User: I have a starting design for a 94-residue minibinder, and I want to know what makes a design better against its target, a bacterial MPN domain-containing protein. Residues are numbered along each chain as shown.
Target: MRELVVGYRSLRNSDGRVVDVPAVALNNPRNAAAVLGPLVADQAVEVFGVACLSTKHRLLTWHVLSRGTRDSTPVSLPDVFLPACLTPGATGVMVVHNHPSGDPTPSPDDARLTLRLCAAADVLDIALLDHLIVGDEGRYFSFHESGQFTKRT
Starting binder: GEEALRRLERQHDQLIASLLARNAERMPHWTERDREEFVALIQEFIDLLVRQSKAAGGGQDERKEALGREYKERARAAVEAKVREQRRLHAARQ

Predicted starting complex, target first:
Amino acid sequence: MRELVVGYRSLRNSDGRVVDVPAVALNNPRNAAAVLGPLVADQAVEVFGVACLSTKHRLLTWHVLSRGTRDSTPVSLPDVFLPACLTPGATGVMVVHNHPSGDPTPSPDDARLTLRLCAAADVLDIALLDHLIVGDEGRYFSFHESGQFTKRT
Amino acid sequence: GEEALRRLERQHDQLIASLLARNAERMPHWTERDREEFVALIQEFIDLLVRQSKAAGGGQDERKEALGREYKERARAAVEAKVREQRRLHAARQ
């Protein structure tokens, strides 16, 4: 268990609840998973959220977009990008969800969603910095690490 | 009530302003298809804002829907005007 130290800061999720997270740049998938993973990891259902980040990749806001079964919680493109439009200083987003099974391997639907998000990011000029899938025991999958995001640029 | 409607208006204004500013430099190079895709996406965002405002309560659902329809028209007009402005500015730099 990590002790509370100087450098943590509070942010609000989409329902206004305050969430304490480390005040560290999320400039690689490992740091991003360590900070954002716990926001979805303790859920018995699939939780899909979006983090709005500054140009320096600092976490500005966190928003839960859906809670529920995989088939009943389709994520729309505006759901992902609207928070960035309404968050001053946000230049990019990361999307994060868990697999309650504990297996972070992307499904075909996860991959298809990622392609759609990349295309929308290009149209809107809002960076999609990563899509993280959180499993059990600290495991995660990063679409950025897998090389699937480098095609957009 | 009225506060919910004013918040929705501000959100629409913020959304449109944000997306126009983010895309200004790219606009001179847009095709007609690029512009229409952009307008369509903004209009999807407008639908989402209306849906979220109705879910948050405070009543006024019919007026929230009407505001959304108004802002879809205003968003298209604003995009067209901004593209023209950006193309004029770009041409002046060439």
How does the binder sit?

Reply: It lays two helices against the target. In helix 1, L15, S18 and L19 rest on target C85, and L19 also reaches target L124. Further along, the side chains of R22, N23 and R26 hydrogen-bond to target backbone: R22 at A84 and A90, N23 at L124, R26 at D122. R26 also forms a salt bridge with target D125. In helix 2, L41, F45, L48 and L49 cover a greasy patch that includes target P78, L82, V123 and L124. The structures and binding outcomes discussed here are all computational predictions, not measurements.

User: The first candidate is L19->I plus L41->F. What is at stake?

Reply: L19 touches target C85 and L124, while L41 covers target V123 and L124. The candidate ranks far lower than the starting design, which remains the current lead. The model finds no reliable placement for it, so there are no new contacts to read. Both mutations keep the surface greasy but change side-chain shape, and F41 is bulkier; a poorer fit is a plausible cause.

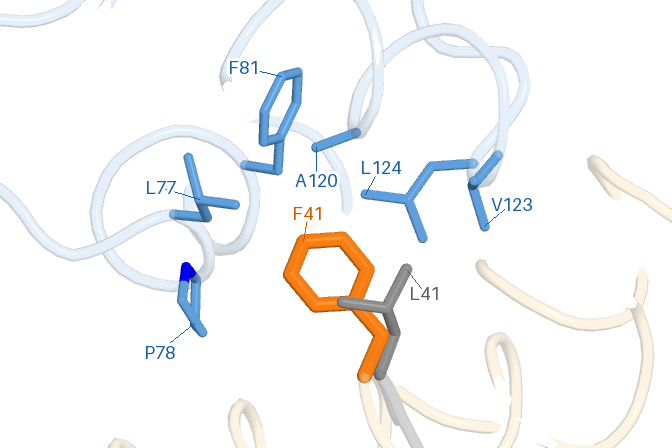
Close-up of L41->F near target V123, L124 and A120, with the old side chain in gray, the new one in orange and the target's residues in blue. The close-ups each come from a single predicted structure, whose polar contacts are dashed; the text follows the consensus of the predictions, so the two can differ.

User: Next, S18->L plus N23->F. Does more greasy surface help?

Reply: S18 sits against target C85, and the N23 side chain hydrogen-bonds to the backbone of target L124. Computed binding goes down sharply, and the lead stays. Again the predicted pose can't be trusted. Phenylalanine's side chain cannot form the hydrogen bond that N23 makes, which may be part of the problem, though L18 changes at the same time.

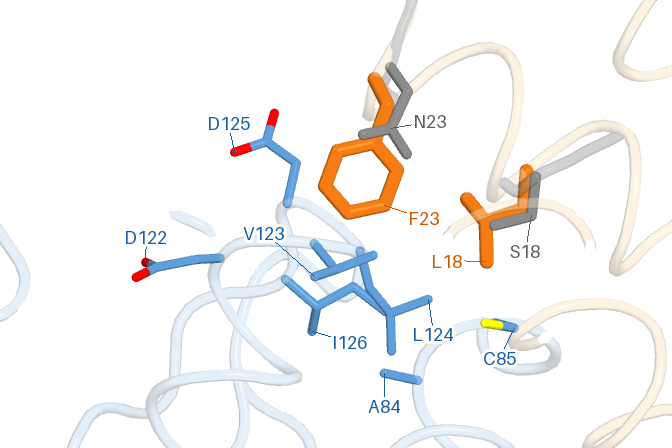
Close-up of N23->F and S18->L, laid onto the earlier design's pose, near target C85, L124 and D125.

User: What about S18->E plus R22->V?

Reply: That puts a negative charge where S18 meets target C85. It also replaces R22, which hydrogen-bonds to the backbone of target A84 and A90 and lies against I126. The pair is predicted to be strongly harmful, so the lead is unchanged. The binding mode is left unresolved. Valine is uncharged and has no side-chain hydrogen bonds to offer, a likely handicap here, but E18 could contribute too.

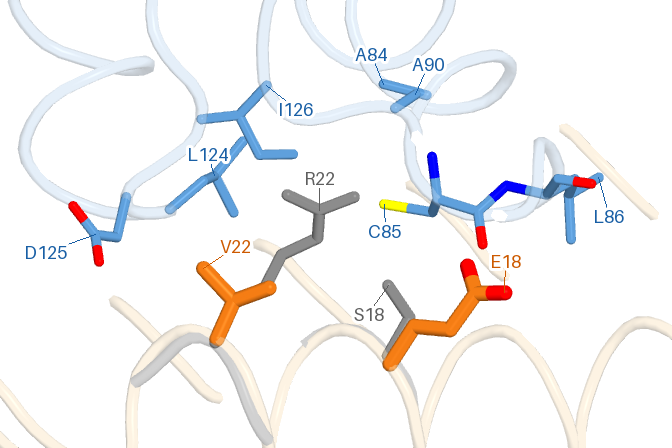
Close-up of R22->V and S18->E, laid onto the earlier design's pose, near target A84, C85, A90 and I126.

User: Now helix 2: L41->V plus F45->Y.

Reply: L41 covers target V123 and L124. F45 has a wider reach, touching target P78, F81, L82 and L124. With both changed, the modelled interface deteriorates badly, and the lead holds. No dependable contacts emerge. V41 is smaller than leucine and Y45 brings a polar hydroxyl to a greasy patch; either could weaken the packing.

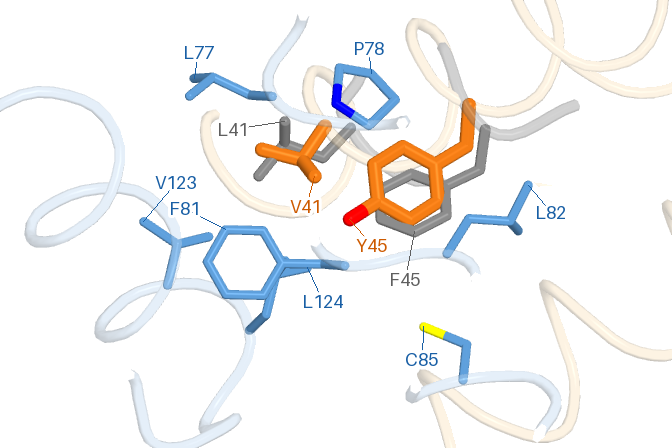
Close-up of F45->Y and L41->V near target P78, F81, L82 and L124.

User: Try L15->M plus R26->K.

Reply: L15 rests on target C85. R26 hydrogen-bonds to the backbone of target D122 and pairs with the charge on D125. This candidate is a far better predicted binder and becomes the current lead. M15 now touches target L82 as well as C85. K26 keeps the hydrogen bond to D122 and its contact with D125, but the salt bridge is no longer seen. The longer, flexible methionine may account for the added contact; the gain itself can't be assigned to either mutation.

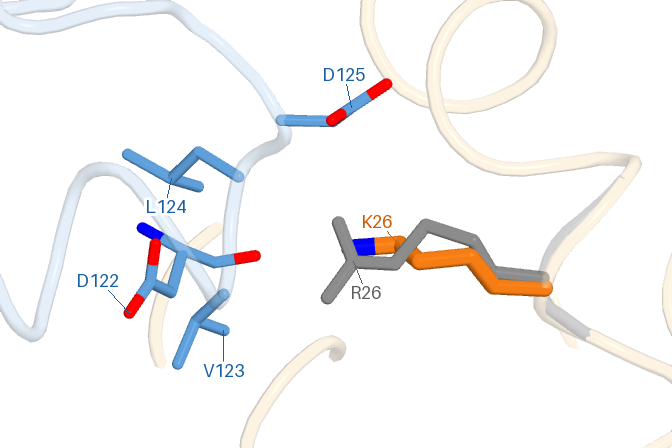
Close-up of R26->K near target D122 and D125.

User: On that lead, L19->Y plus F38->Y?

Reply: L19 still lies against target C85 and L124, and F38 only grazes target V123. The candidate ranks far below the lead, which is kept. Its predicted position is too uncertain to interpret. Each tyrosine puts a hydroxyl near greasy target residues, a possible cost, and Y19 is also much larger than leucine.

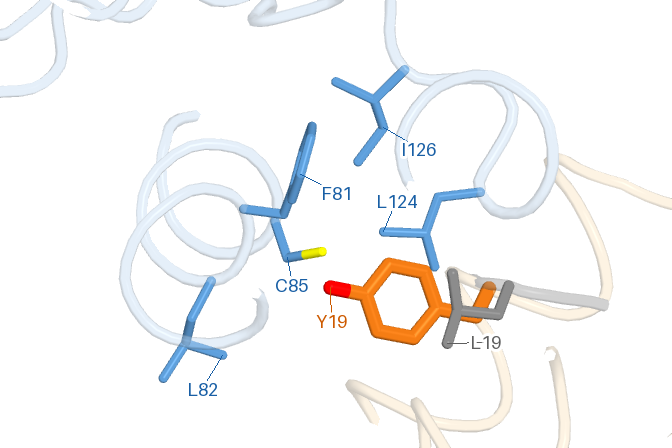
Close-up of L19->Y near target L82, C85 and L124.

User: And M15->R plus R51->Y?

Reply: M15 touches target L82 and C85, whereas R51 has no lasting contact with the target. Computed binding drops steeply, so M15 and R51 stay. The model can't place this version confidently. A positive charge at 15 would face a largely greasy surface, which probably suits it badly, although Y51 isn't tested separately.

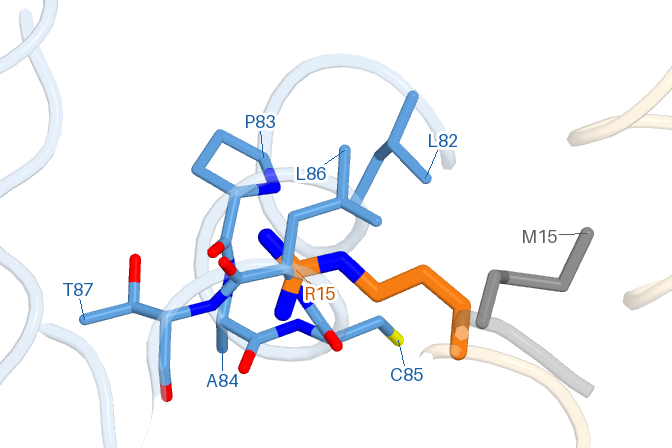
Close-up of M15->R, laid onto the earlier design's pose, near target L82 and C85.

User: K26->F plus F38->Y?

Reply: K26 hydrogen-bonds to the backbone of target D122 and lies along D125; F38 brushes target V123. The result is a much poorer predicted binder, and the lead survives. No trustworthy arrangement comes out. F26 gives up a positive charge beside the negative D125, a likely loss, with Y38 as a second suspect.

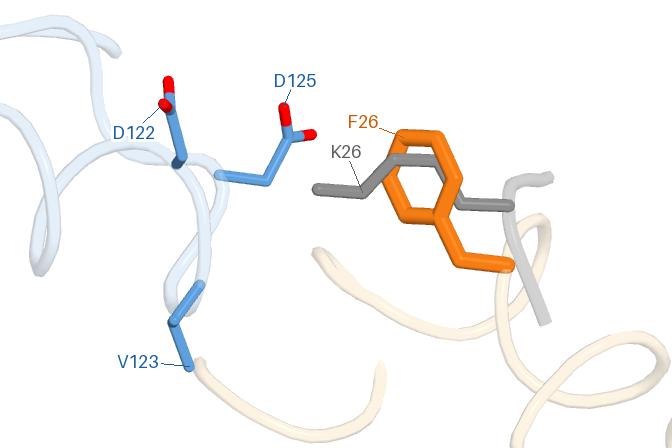
Close-up of K26->F near target D122 and D125.

User: What if N23->A is combined with R51->K?

Reply: N23 holds the backbone of target L124 through its side chain, while R51 makes no steady contact. The pair is predicted to be very harmful; the lead stands. The pose is again unreliable. Alanine can't replace the side-chain hydrogen bond, and since R51->K keeps the charge at a position off the interface, N23->A looks the likelier culprit, though that isn't isolated.

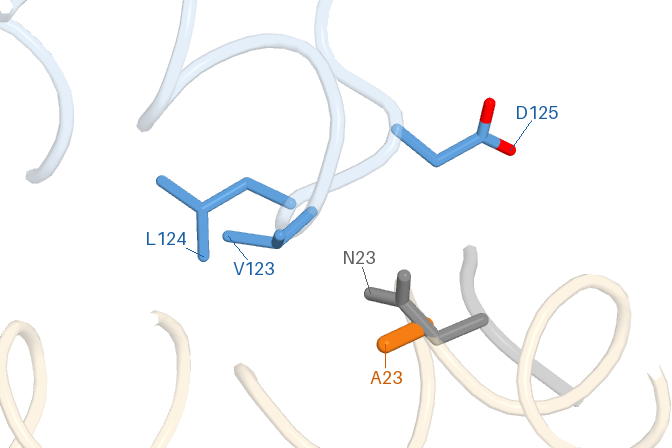
Close-up of N23->A near target L124.

User: Q11->H plus R22->K keeps a positive charge at 22. Is that enough?

Reply: In the lead, R22 bonds to the backbone of target A84 and A90 and lies against I126; Q11 just skims target L86. The candidate ranks far lower, and the lead is retained. Here the contacts can be read: K22 keeps the bond to A90 and the contact with I126 but not the bond to A84, and H11 skims L86 as before. So small a change in contacts doesn't fully explain so large a fall.

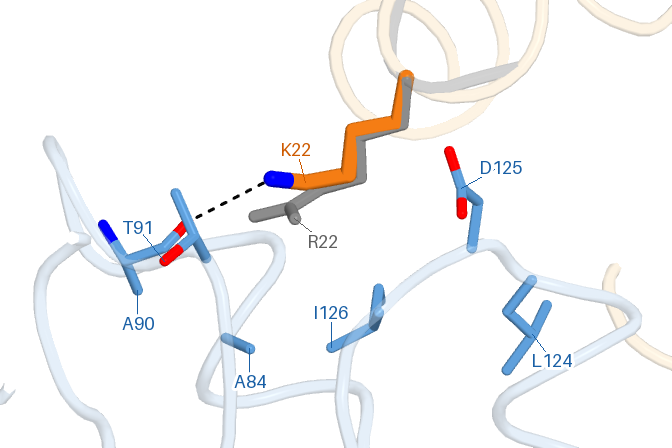
Close-up of R22->K near target A84, A90 and I126.

User: R22->V returns, now with E44->D.

Reply: R22 has the same role as before, and E44 barely meets target P78. The modelled interface worsens greatly, leaving the lead in place. There is no firm pose to examine. V22 again lacks the charge and hydrogen-bonding ability of arginine, which fits the earlier failure, although its partner differs each time.

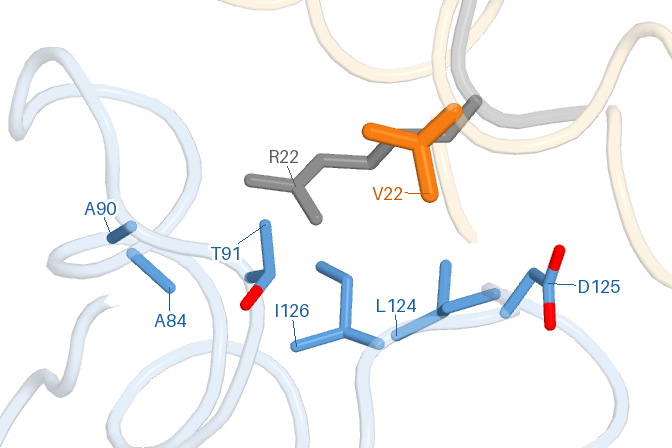
Close-up of R22->V near target A84, A90 and I126.

User: F45->L plus S53->A?

Reply: In this lead F45 touches target P78, F81, L82, C85 and L124; S53 touches nothing steadily. The candidate ranks higher and becomes the current lead. L45 keeps only P78 and L82, A53 remains off the target, and S18 loses its contact with C85. Fewer contacts accompany a better prediction, so the contacts don't explain this gain.

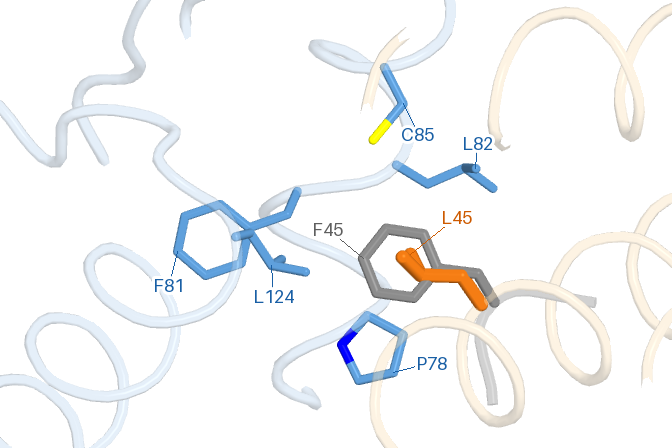
Close-up of F45->L near target P78, F81, L82 and L124.

User: N23->L plus L41->I on the new lead?

Reply: N23 still bonds to the backbone of target L124, and L41 covers target A120, V123 and L124. Computed binding falls heavily, and the lead is kept. Where the binder would sit is unclear. L23 can't make the asparagine's hydrogen bond, a probable weakness, while I41 alters the shape of a packed side chain.

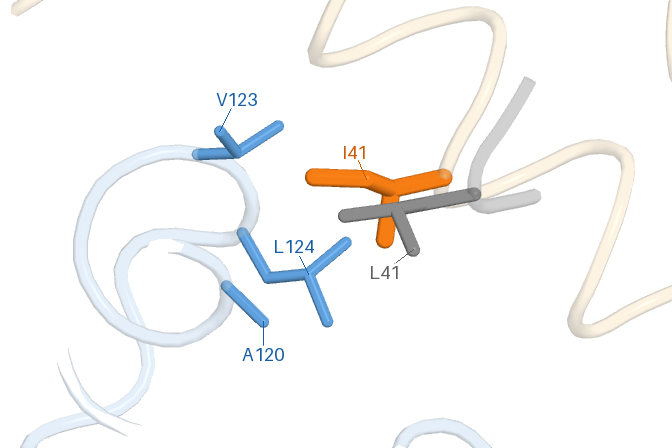
Close-up of L41->I, laid onto the earlier design's pose, near target A120, V123 and L124.

User: L19->M plus F38->P?

Reply: L19 touches target C85 and L124; F38 now packs against target V123 and L124. This is a far poorer predicted binder, so the lead remains. The whole pose shifts: M19 and P38 both meet V123, R22 trades its bond at A90 for D122 and D125, and Q14 loses its hold on L86. Proline tends to disrupt helices, which may contribute, but M19 changes too.

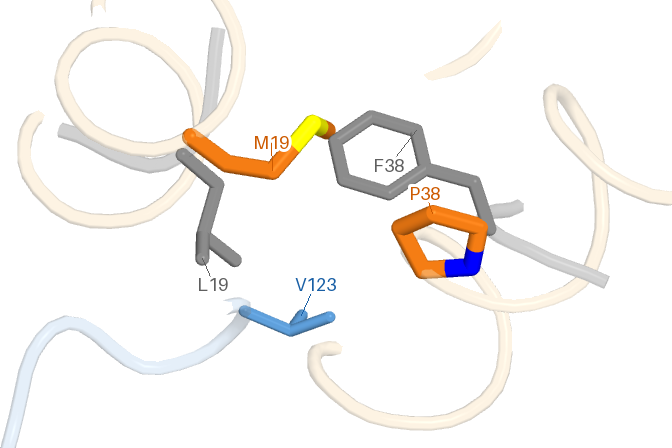
Close-up of L19->M and F38->P near target V123, with the old binder laid onto the new pose.

User: And H12->Y plus K26->R?

Reply: H12 has no steady contact; K26 bonds to the backbone of target D122 and lies along D125. The pair is predicted to be helpful and is carried forward. Y12 still touches nothing steadily, while R26 keeps K26's contacts and regains the salt bridge with D125. That restored charge pairing is a reasonable explanation, though Y12 can't be excluded.

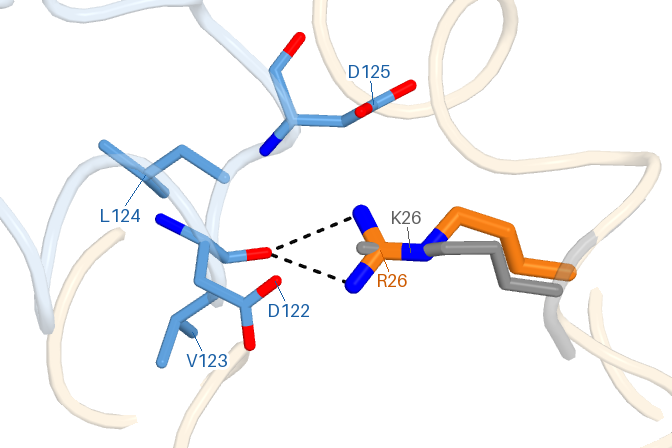
Close-up of K26->R near target D122 and D125.

User: Where does that leave the design?

Reply: This last lead is the best of the series, predicted to bind far better than the start. It differs by H12->Y, L15->M, F45->L and S53->A, with R26 back in place.
Final binder: GEEALRRLERQYDQMIASLLARNAERMPHWTERDREEFVALIQELIDLLVRQAKAAGGGQDERKEALGREYKERARAAVEAKVREQRRLHAARQ

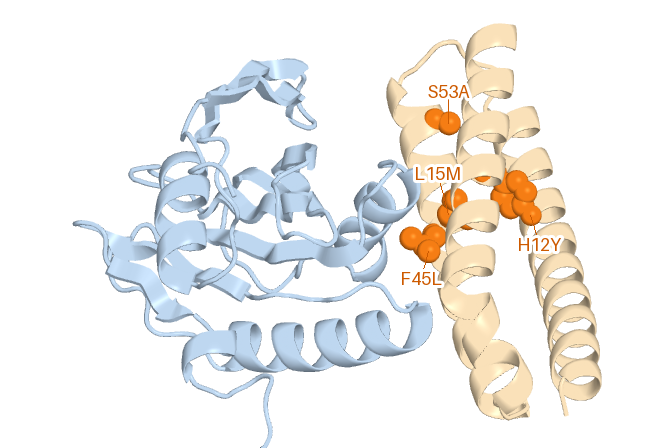
The whole final complex, with the target in pale blue, the binder in pale orange and the side chains that differ from the start as orange spheres.

User: So what does this target want from a binder?

Reply: The predictions favor a greasy core with a polar edge. On helix 1, position 15 suits an uncharged, flexible side chain such as methionine against target L82 and C85. Position 19 favors leucine: isoleucine, tyrosine and methionine all appear in candidates that fall. On helix 2, L41, L45, L48 and L49 cover the greasy patch. Valine, isoleucine and phenylalanine at 41 all come with losses, while leucine at 45 arrives with a gain over phenylalanine. F38 adds contacts with V123 and L124, and neither tyrosine nor proline there appears in a successful candidate.

At the edge, the predictions favor keeping R22 and N23 for their hydrogen bonds to target backbone; even lysine at 22 comes with a large loss. Position 26 seems to want a positive charge beside D125. Lysine and arginine both appear in leads, with arginine adding the salt bridge.

Avoid a charge at 15, greasy replacements at 22, 23 or 26, and casual reshaping of 19 or 41. Hold these as leanings, because every candidate changes two positions at once and no mutation is tested alone.